# Shaping a minibinder against methylated-DNA--protein-cysteine methyltransferase

The target is methylated-DNA--protein-cysteine methyltransferase from Bacteroidota, possibly a single domain of it.

Target sequence: MNEVFKQQVWEITKLVPKGRVTSYGAIAKAVGFPNHSRHVGKAMGGCPKDVPAHRVISSSGTLSVPEFQVKLEAEGIEVENFRIKNFRKLFWNPLDEL

Starting binder sequence: SPEERQAVRDFRQLFRAASVELAKDPTEANMNKQLRKLAKIGEKHSGVLTPDLVQGLKTYFKIFMRKALSGEITFDEAEELFIEYVRSAIASHN

Backbone model:
Amino acid sequence: MNEVFKQQVWEITKLVPKGRVTSYGAIAKAVGFPNHSRHVGKAMGGCPKDVPAHRVISSSGTLSVPEFQVKLEAEGIEVENFRIKNFRKLFWNPLDEL
Amino acid sequence: SPEERQAVRDFRQLFRAASVELAKDPTEANMNKQLRKLAKIGEKHSGVLTPDLVQGLKTYFKIFMRKALSGEITFDEAEELFIEYVRSAIASHN
Repeated sequence: MNEVFKQQVWEITKLVPKGRVTSYGAIAKAVGFPNHSRHVGKAMGGCPKDVPAHRVISSSGTLSVPEFQVKLEAEGIEVENFRIKNFRKLFWNPLDEL
Repeated sequence: SPEERQAVRDFRQLFRAASVELAKDPTEANMNKQLRKLAKIGEKHSGVLTPDLVQGLKTYFKIFMRKALSGEITFDEAEELFIEYVRSAIASHN
């Protein structure tokens, strides 16, 4: 995976506000590579600690990393059965919000 | 390629001119005006940039310009970061 692409993904991810979430696909579109949502997911696996990877989830609102539930709950996000409650309300799309 | 170099020059000139305009009037309306100019440059260079890549240019134009407007980085630093993205986007197309 291209190191420049990873840096670009991390830069957008840092802008996701506390208490909001986004999707791999939304980030991929914003970076300019809409077909690279899988690569966005991979970039999260090795990201620096200052990148809030727990705010990037599947477009269905389901957590693929169960350990992120505690971090999301600490931000006031309710999670039930690995699904974010009120996902549509909490969704932050960089194409709309930046 | 000559077209790739011209595209880079066009985007650099836009970013530089936009920096002057947005430093004087940092409203969202003015930002949207600059983004429309950026989109027209993207259309001019459709041989080296896809519409998806132009969306990425808009994203990083906003990110780096806002960092400069807030004083987090200088306008010169923001310009070079934006051009680095432009070069990467063009390279990925070809």

All structures and outcomes here are computational predictions, judged at the binding interface, and none has been measured.

## Binder helix 3 and a site on helix 2

The first variant mutates binder threonine 59 to asparagine and tyrosine 60 to phenylalanine. It ranks about level with the starting design, which is retained. Asn59 preserves a hydrogen bond to the backbone of target Ala30, but rests against target Leu98 instead of Ile12 and Ala30. Phe60 gives up a hydrogen bond to the backbone of target Gln8 and trades contact with target Glu11 for Val31. The mutations may each be neutral, or they may cancel.

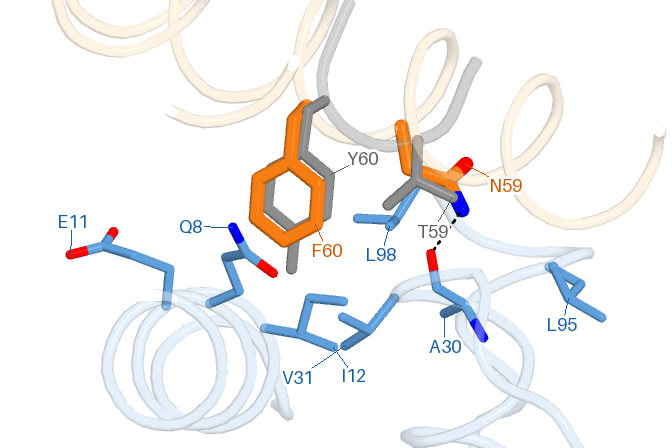
Threonine 59 to asparagine and tyrosine 60 to phenylalanine, with old side chains gray, new ones orange, and target residues including Gln8, Ile12 and Ala30 blue. Only one of the repeated predictions is pictured each time, with dashes for its possible hydrogen bonds; a bond that most other predictions lack is treated as absent in the text.

Mutating binder asparagine 30 to leucine leaves predicted binding essentially unchanged, so the starting design stays. Neither side chain makes lasting contact with the target from this site on helix 2.

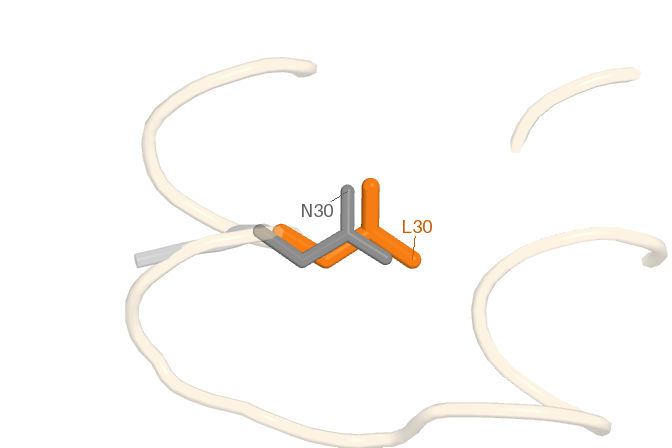
Asparagine 30 to leucine, with no target residue near enough to draw.

The next variant combines asparagine 30 to leucine with tyrosine 60 to phenylalanine. It ranks higher and becomes the best design so far. Since Leu30 alone makes no difference, Phe60 is the likely cause. Its ring stays against target Gln8 and Ile12 and meets Val31 in place of Glu11. This greasy patch seems to suit a ring without a hydroxyl, even at the cost of a hydrogen bond, and Asn59 may mask that benefit in the first variant.

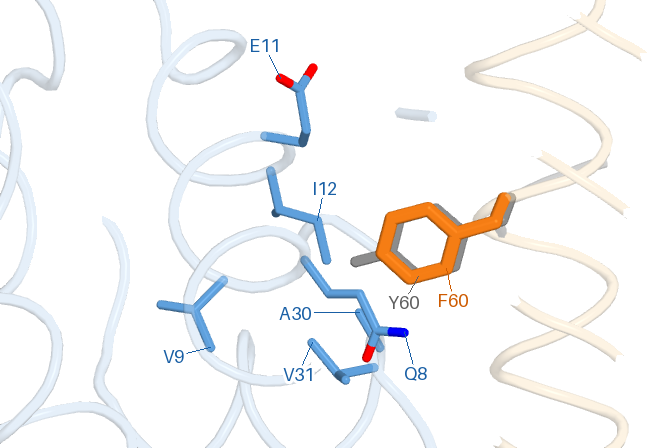
Tyrosine 60 to phenylalanine, beside target Gln8, Glu11, Ile12 and Val31.

With binder glutamine 55 to glutamate and glycine 56 to valine, the design is far less likely to bind, by the model, and both mutations are dropped. Beforehand, Gln55 lies against target Leu95, and Gly56 grazes target Ala30, Val31 and Gly32. The variant cannot be placed reliably, so its contacts are unknown. Valine may obstruct a close approach that glycine allows, though the new negative charge could also matter.

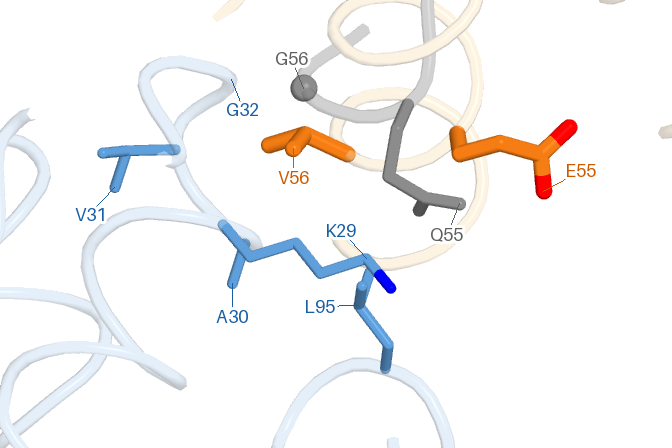
Glutamine 55 to glutamate and glycine 56 to valine, near target Ala30, Val31, Gly32 and Leu95.

## The surfaces around target Ile12 and Phe33

Binder threonine 59 to valine, together with serine 88 to phenylalanine, is predicted to strengthen binding, and both are carried forward. Valine resembles threonine in shape and keeps its contacts with target Ile12 and Ala30, minus the hydrogen bond. Where Ser88 only brushes target Val4, Phe88 spreads across target Asn2, Val4, Phe5 and Phe33. Binder Glu84 also meets that valine. Burying more nonpolar surface plausibly explains the gain, but the credit cannot be divided between the mutations.

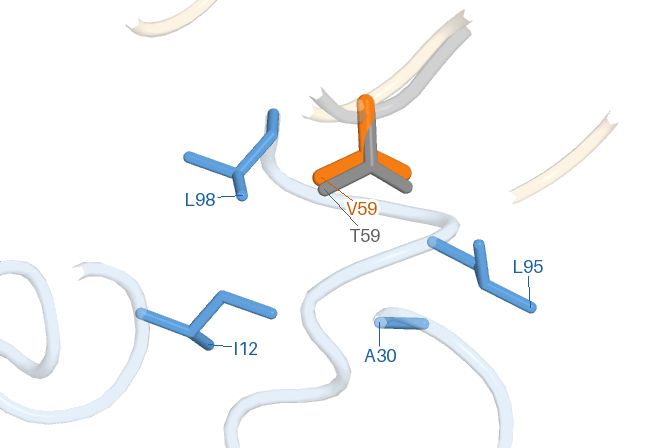
Threonine 59 to valine, among target Ile12, Ala30, Leu95 and Leu98.

Changing binder leucine 53 to phenylalanine and phenylalanine 88 to lysine is strongly disfavored by the calculation, and neither is kept. Phe53 still touches target Phe33 and adds Gly32, but Lys88 holds on to target Val4 alone. Binder helix 3 also loses contacts with target Ala30, Leu95 and Leu98. A flexible, charged chain is probably a poor substitute for a ring among aromatic neighbors, although Phe53 may share the blame.

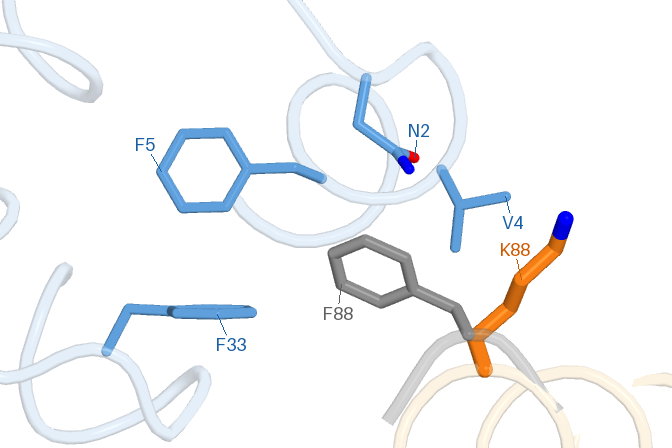
Phenylalanine 88 to lysine, with target Asn2, Val4, Phe5 and Phe33.

A variant carrying binder valine 59 to phenylalanine and phenylalanine 64 to asparagine ranks far lower and is set aside. Phe59 keeps valine's partners and adds target Pro94, Leu95 and Leu98, while binder Ile63 parts from the last of these. Asn64 loses a faint contact with target Gln8. The contacts alone do not explain so large a drop. The new ring might crowd the interface, or removing Phe64 might loosen the binder's own packing.

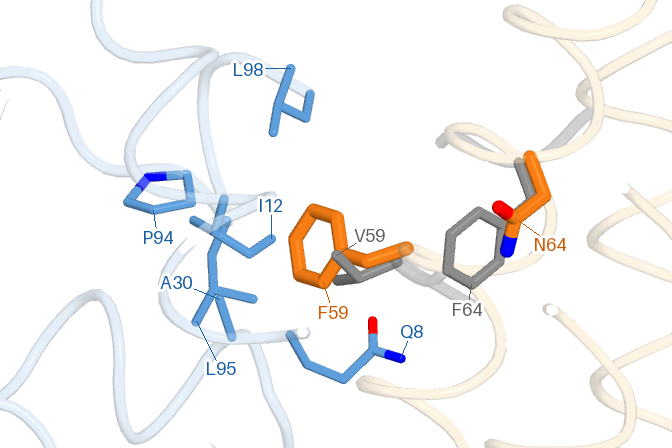
Valine 59 to phenylalanine and phenylalanine 64 to asparagine, near target Gln8, Ile12, Pro94 and Leu98.

Pairing binder leucine 53 to glycine with valine 59 to isoleucine makes little predicted difference, so the best design so far stands. Gly53 loses leucine's contact with target Phe33. Ile59 stays on target Ile12 and exchanges Ala30 for Leu95 and Leu98. Nearby, binder Tyr85 gains target Val4 but loses its hydrogen bond to the backbone of target Val31. Gains and losses may roughly balance.

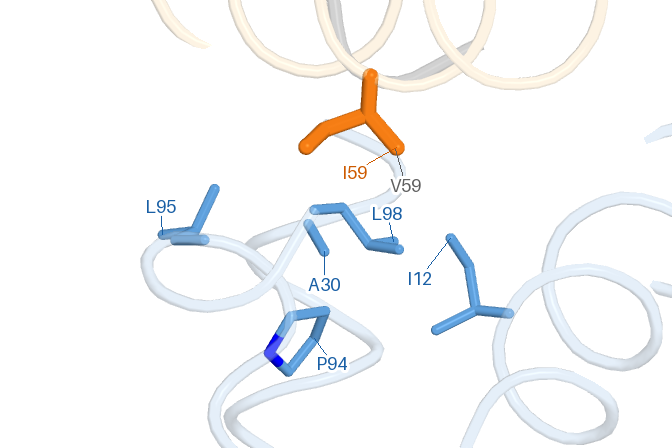
Valine 59 to isoleucine, with target Ile12, Ala30, Leu95 and Leu98.

Mutating binder lysine 62 to phenylalanine and phenylalanine 88 to tyrosine is predicted to weaken binding, and the pair is discarded. Lys62 lies along target Leu98 and hydrogen bonds to its backbone, whereas Phe62 has no side-chain donor and only skims it. Binder Val59 also slips off target Ala30. Tyr88 retains the partners of Phe88, which points toward position 62, though a cost from the added hydroxyl remains possible.

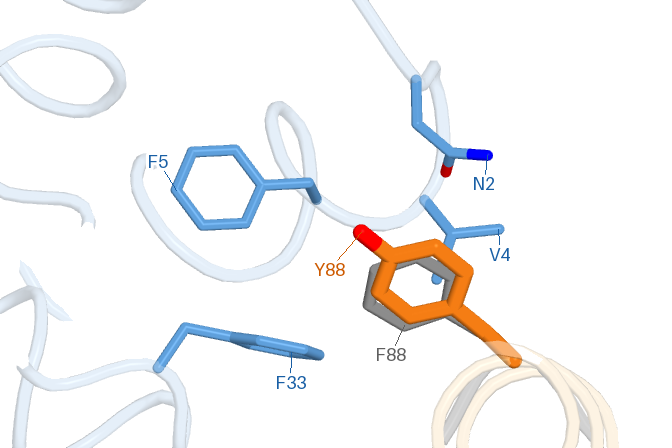
Phenylalanine 88 to tyrosine, beside target Asn2, Val4, Phe5 and Phe33.

Binder glycine 56 to valine, now with phenylalanine 88 to valine, ranks far lower and is not adopted. No dependable arrangement of the complex emerges. Both variants containing Val56 behave this way, suggesting that there is little room opposite target Ala30 through Gly32. Val88 is also probably too short to span the patch that phenylalanine covers.

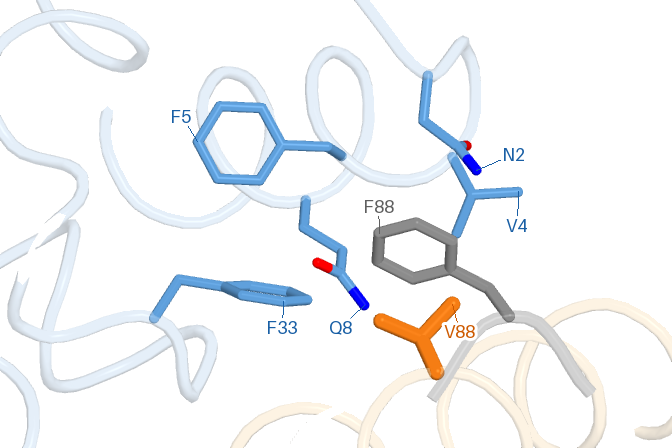
Phenylalanine 88 to valine, near target Val4, Phe5, Gln8 and Phe33.

With binder leucine 53 to tryptophan and valine 59 to tyrosine, binding is predicted to weaken greatly, and the variant is dropped. Leu53 normally meets target Phe33, and Val59 meets target Ile12 and Ala30, but the new complex is too uncertain to interpret. Either large ring could keep the surfaces from closing together.

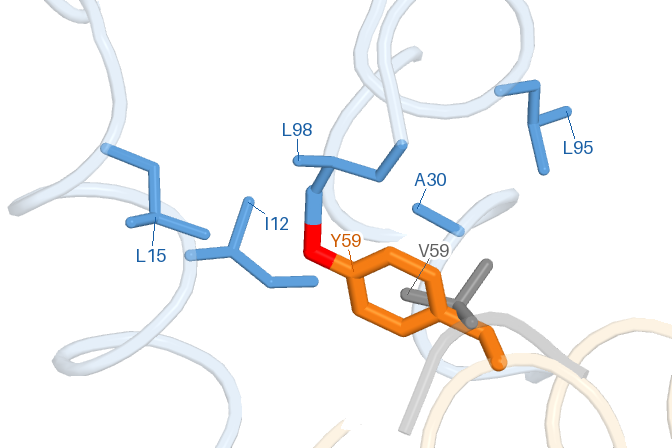
Valine 59 to tyrosine, among target Ile12, Leu15, Ala30 and Leu98.

## Around target Gln8, and beyond the interface

On its own, binder tyrosine 85 to asparagine is favored by the calculation and joins the best design so far. Tyr85 leans on target Gln8 and hydrogen bonds to the backbone of target Val31, whereas Asn85 hydrogen bonds to that glutamine. Binder Phe88 now reaches the glutamine too, although Val59 loses target Ala30 and Ile63 loses target Leu98. A small amide seems to give Gln8 a suitable polar partner while leaving room for the neighboring ring.

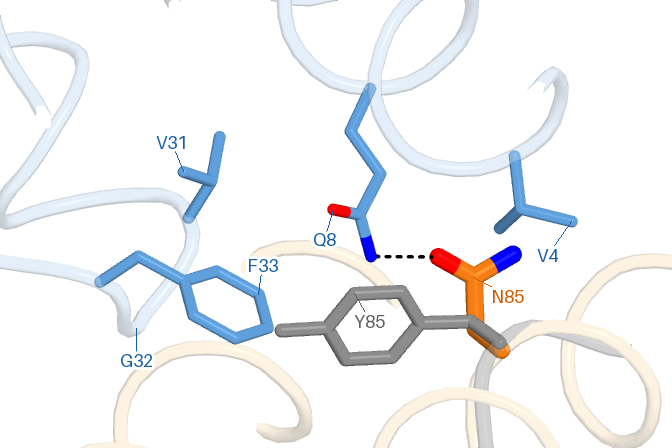
Tyrosine 85 to asparagine, with target Val4, Gln8, Val31 and Phe33.

A variant with binder alanine 29 to glutamate and threonine 50 to serine ranks about the same and is not kept. These positions, on helix 2 and in a loop, have no persistent target contact before or after, which fits the lack of change.

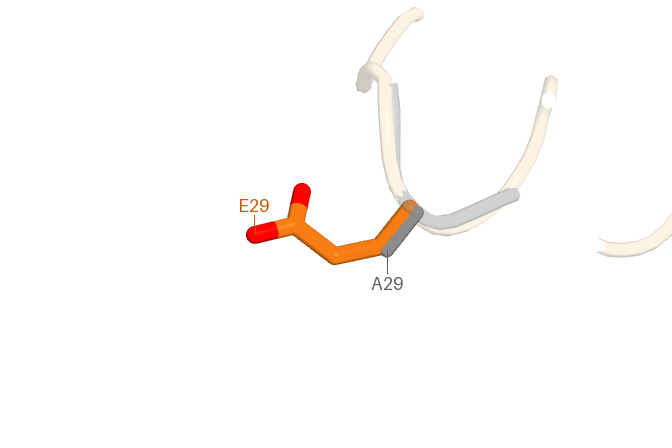
Alanine 29 to glutamate, with no target residue close enough to show.

Changing binder leucine 53 to phenylalanine and phenylalanine 60 to leucine makes the design less likely to bind, by the model, so neither stays. Position 53 touches target Phe33 either way, but Leu60 keeps only target Gln8, losing Ile12 and Val31. Hydrophobicity without the ring's reach appears insufficient here. Phe53 occurs only in disfavored variants, however, so it may contribute.

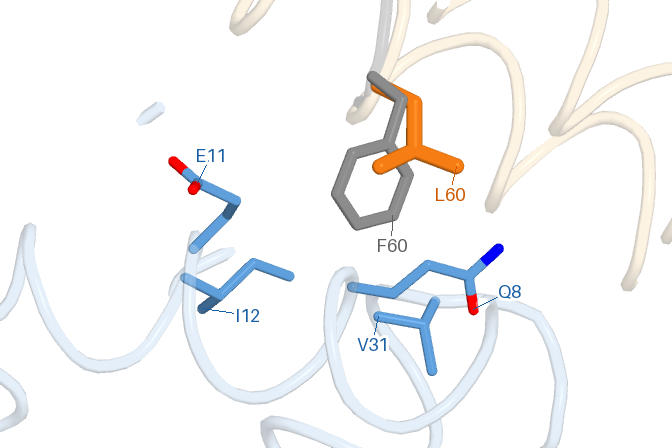
Phenylalanine 60 to leucine, beside target Gln8, Glu11, Ile12 and Val31.

## Target Glu11 and the edges of the interface

The combination of binder lysine 67 to tyrosine and glutamate 84 to leucine is neither favored nor disfavored, and the best design so far remains. Tyr67 replaces a salt bridge to target Glu11 with a hydrogen bond and close packing, while Leu84 touches target Val4 as glutamate does. Binder Ile63 regains target Leu98. These look like exchanges of similar worth.

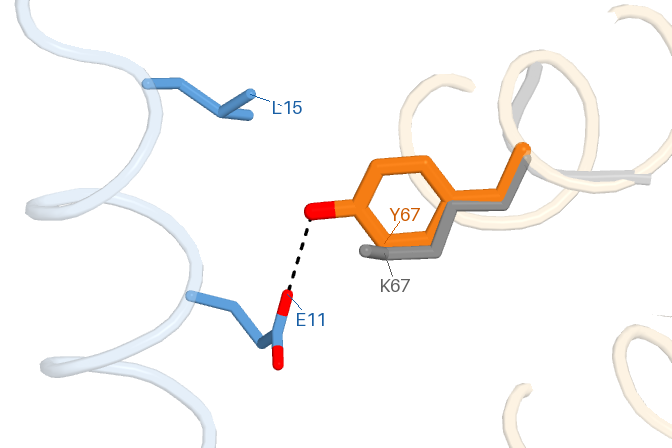
Lysine 67 to tyrosine, with target Glu11 and Leu15.

Binder glutamine 55 to methionine leaves the ranking about where it is, and glutamine is retained. Both side chains lie against target Leu95, suggesting that this contact depends little on the polarity of the tip.

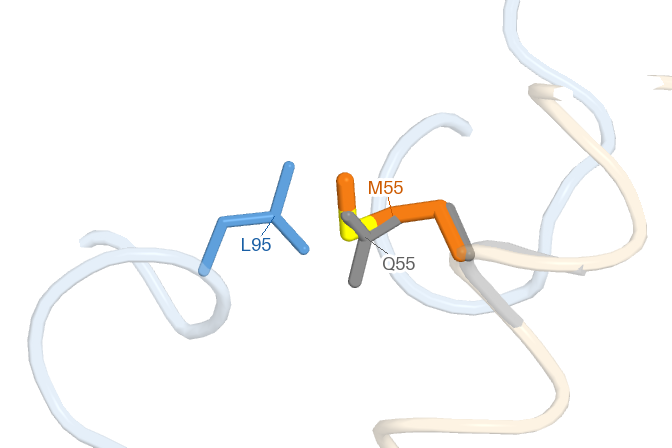
Glutamine 55 to methionine, next to target Leu95.

Mutating binder aspartate 52 to tyrosine has no clear effect on predicted binding and is not carried forward. Either residue rests on target Pro34, and the larger ring finds no additional partner.

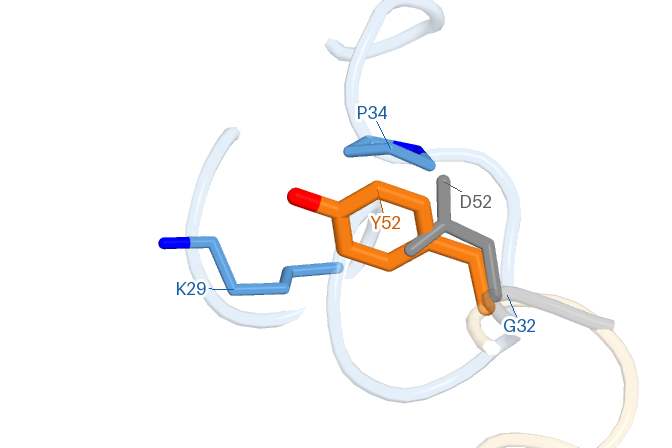
Aspartate 52 to tyrosine, near target Lys29, Gly32 and Pro34.

Binder isoleucine 63 to tryptophan is strongly disfavored by the calculation, so isoleucine stays. Trp63 keeps contact with target Leu15 and adds Glu11, but binder Lys67 loses its salt bridge to that glutamate, and binder Val59 separates from target Ile12. The bulky ring probably makes its new contact at its neighbors' expense.

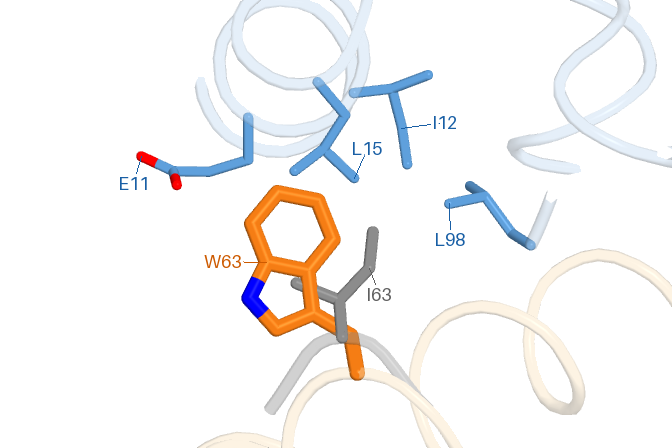
Isoleucine 63 to tryptophan, among target Glu11, Ile12, Leu15 and Leu98.

## The interface as a whole

The best design overall carries asparagine 30 to leucine, threonine 59 to valine, tyrosine 60 to phenylalanine, tyrosine 85 to asparagine and serine 88 to phenylalanine. It ranks far higher than the start, and its interface is predicted with confidence.

Final binder sequence: SPEERQAVRDFRQLFRAASVELAKDPTEALMNKQLRKLAKIGEKHSGVLTPDLVQGLKVFFKIFMRKALSGEITFDEAEELFIENVRFAIASHN

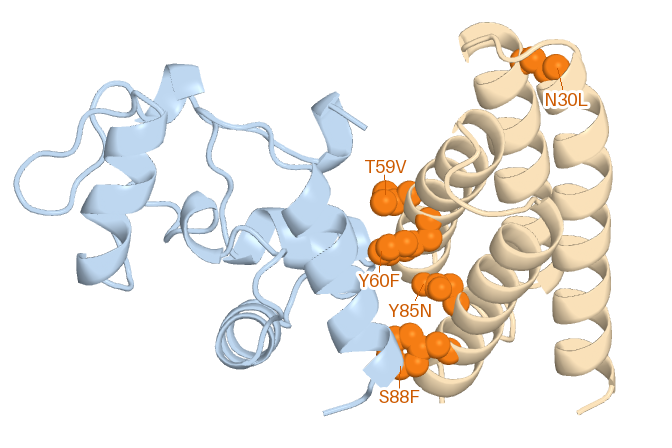
The final complex, with the target pale blue, the binder pale orange, and side chains that differ from the start as orange spheres.

The predictions favor a binder whose helices 3 and 4 present nonpolar side chains sized to the target's surface. Phenylalanine at binder position 60 covers target Ile12 and Val31, and another at 88 covers target Val4, Phe5 and Phe33. Modest aliphatic residues at 59 and 63 meet target Ile12 and Leu15. Polar partners complete the interface: Asn85 for target Gln8, Lys62 for the backbone of target Leu98, and a salt bridge or hydrogen bond from position 67 to target Glu11. Binder positions 52 and 55 tolerate the alternatives tried, and Leu30 is probably a passenger.

The predictions most clearly disfavor tryptophan at binder position 63. With less certainty, because the mutations come in pairs, they also argue against replacing Gly56 with a branched residue, putting rings at 53 or 59, removing Lys62 or Phe64, and giving up the rings at 60 or 88.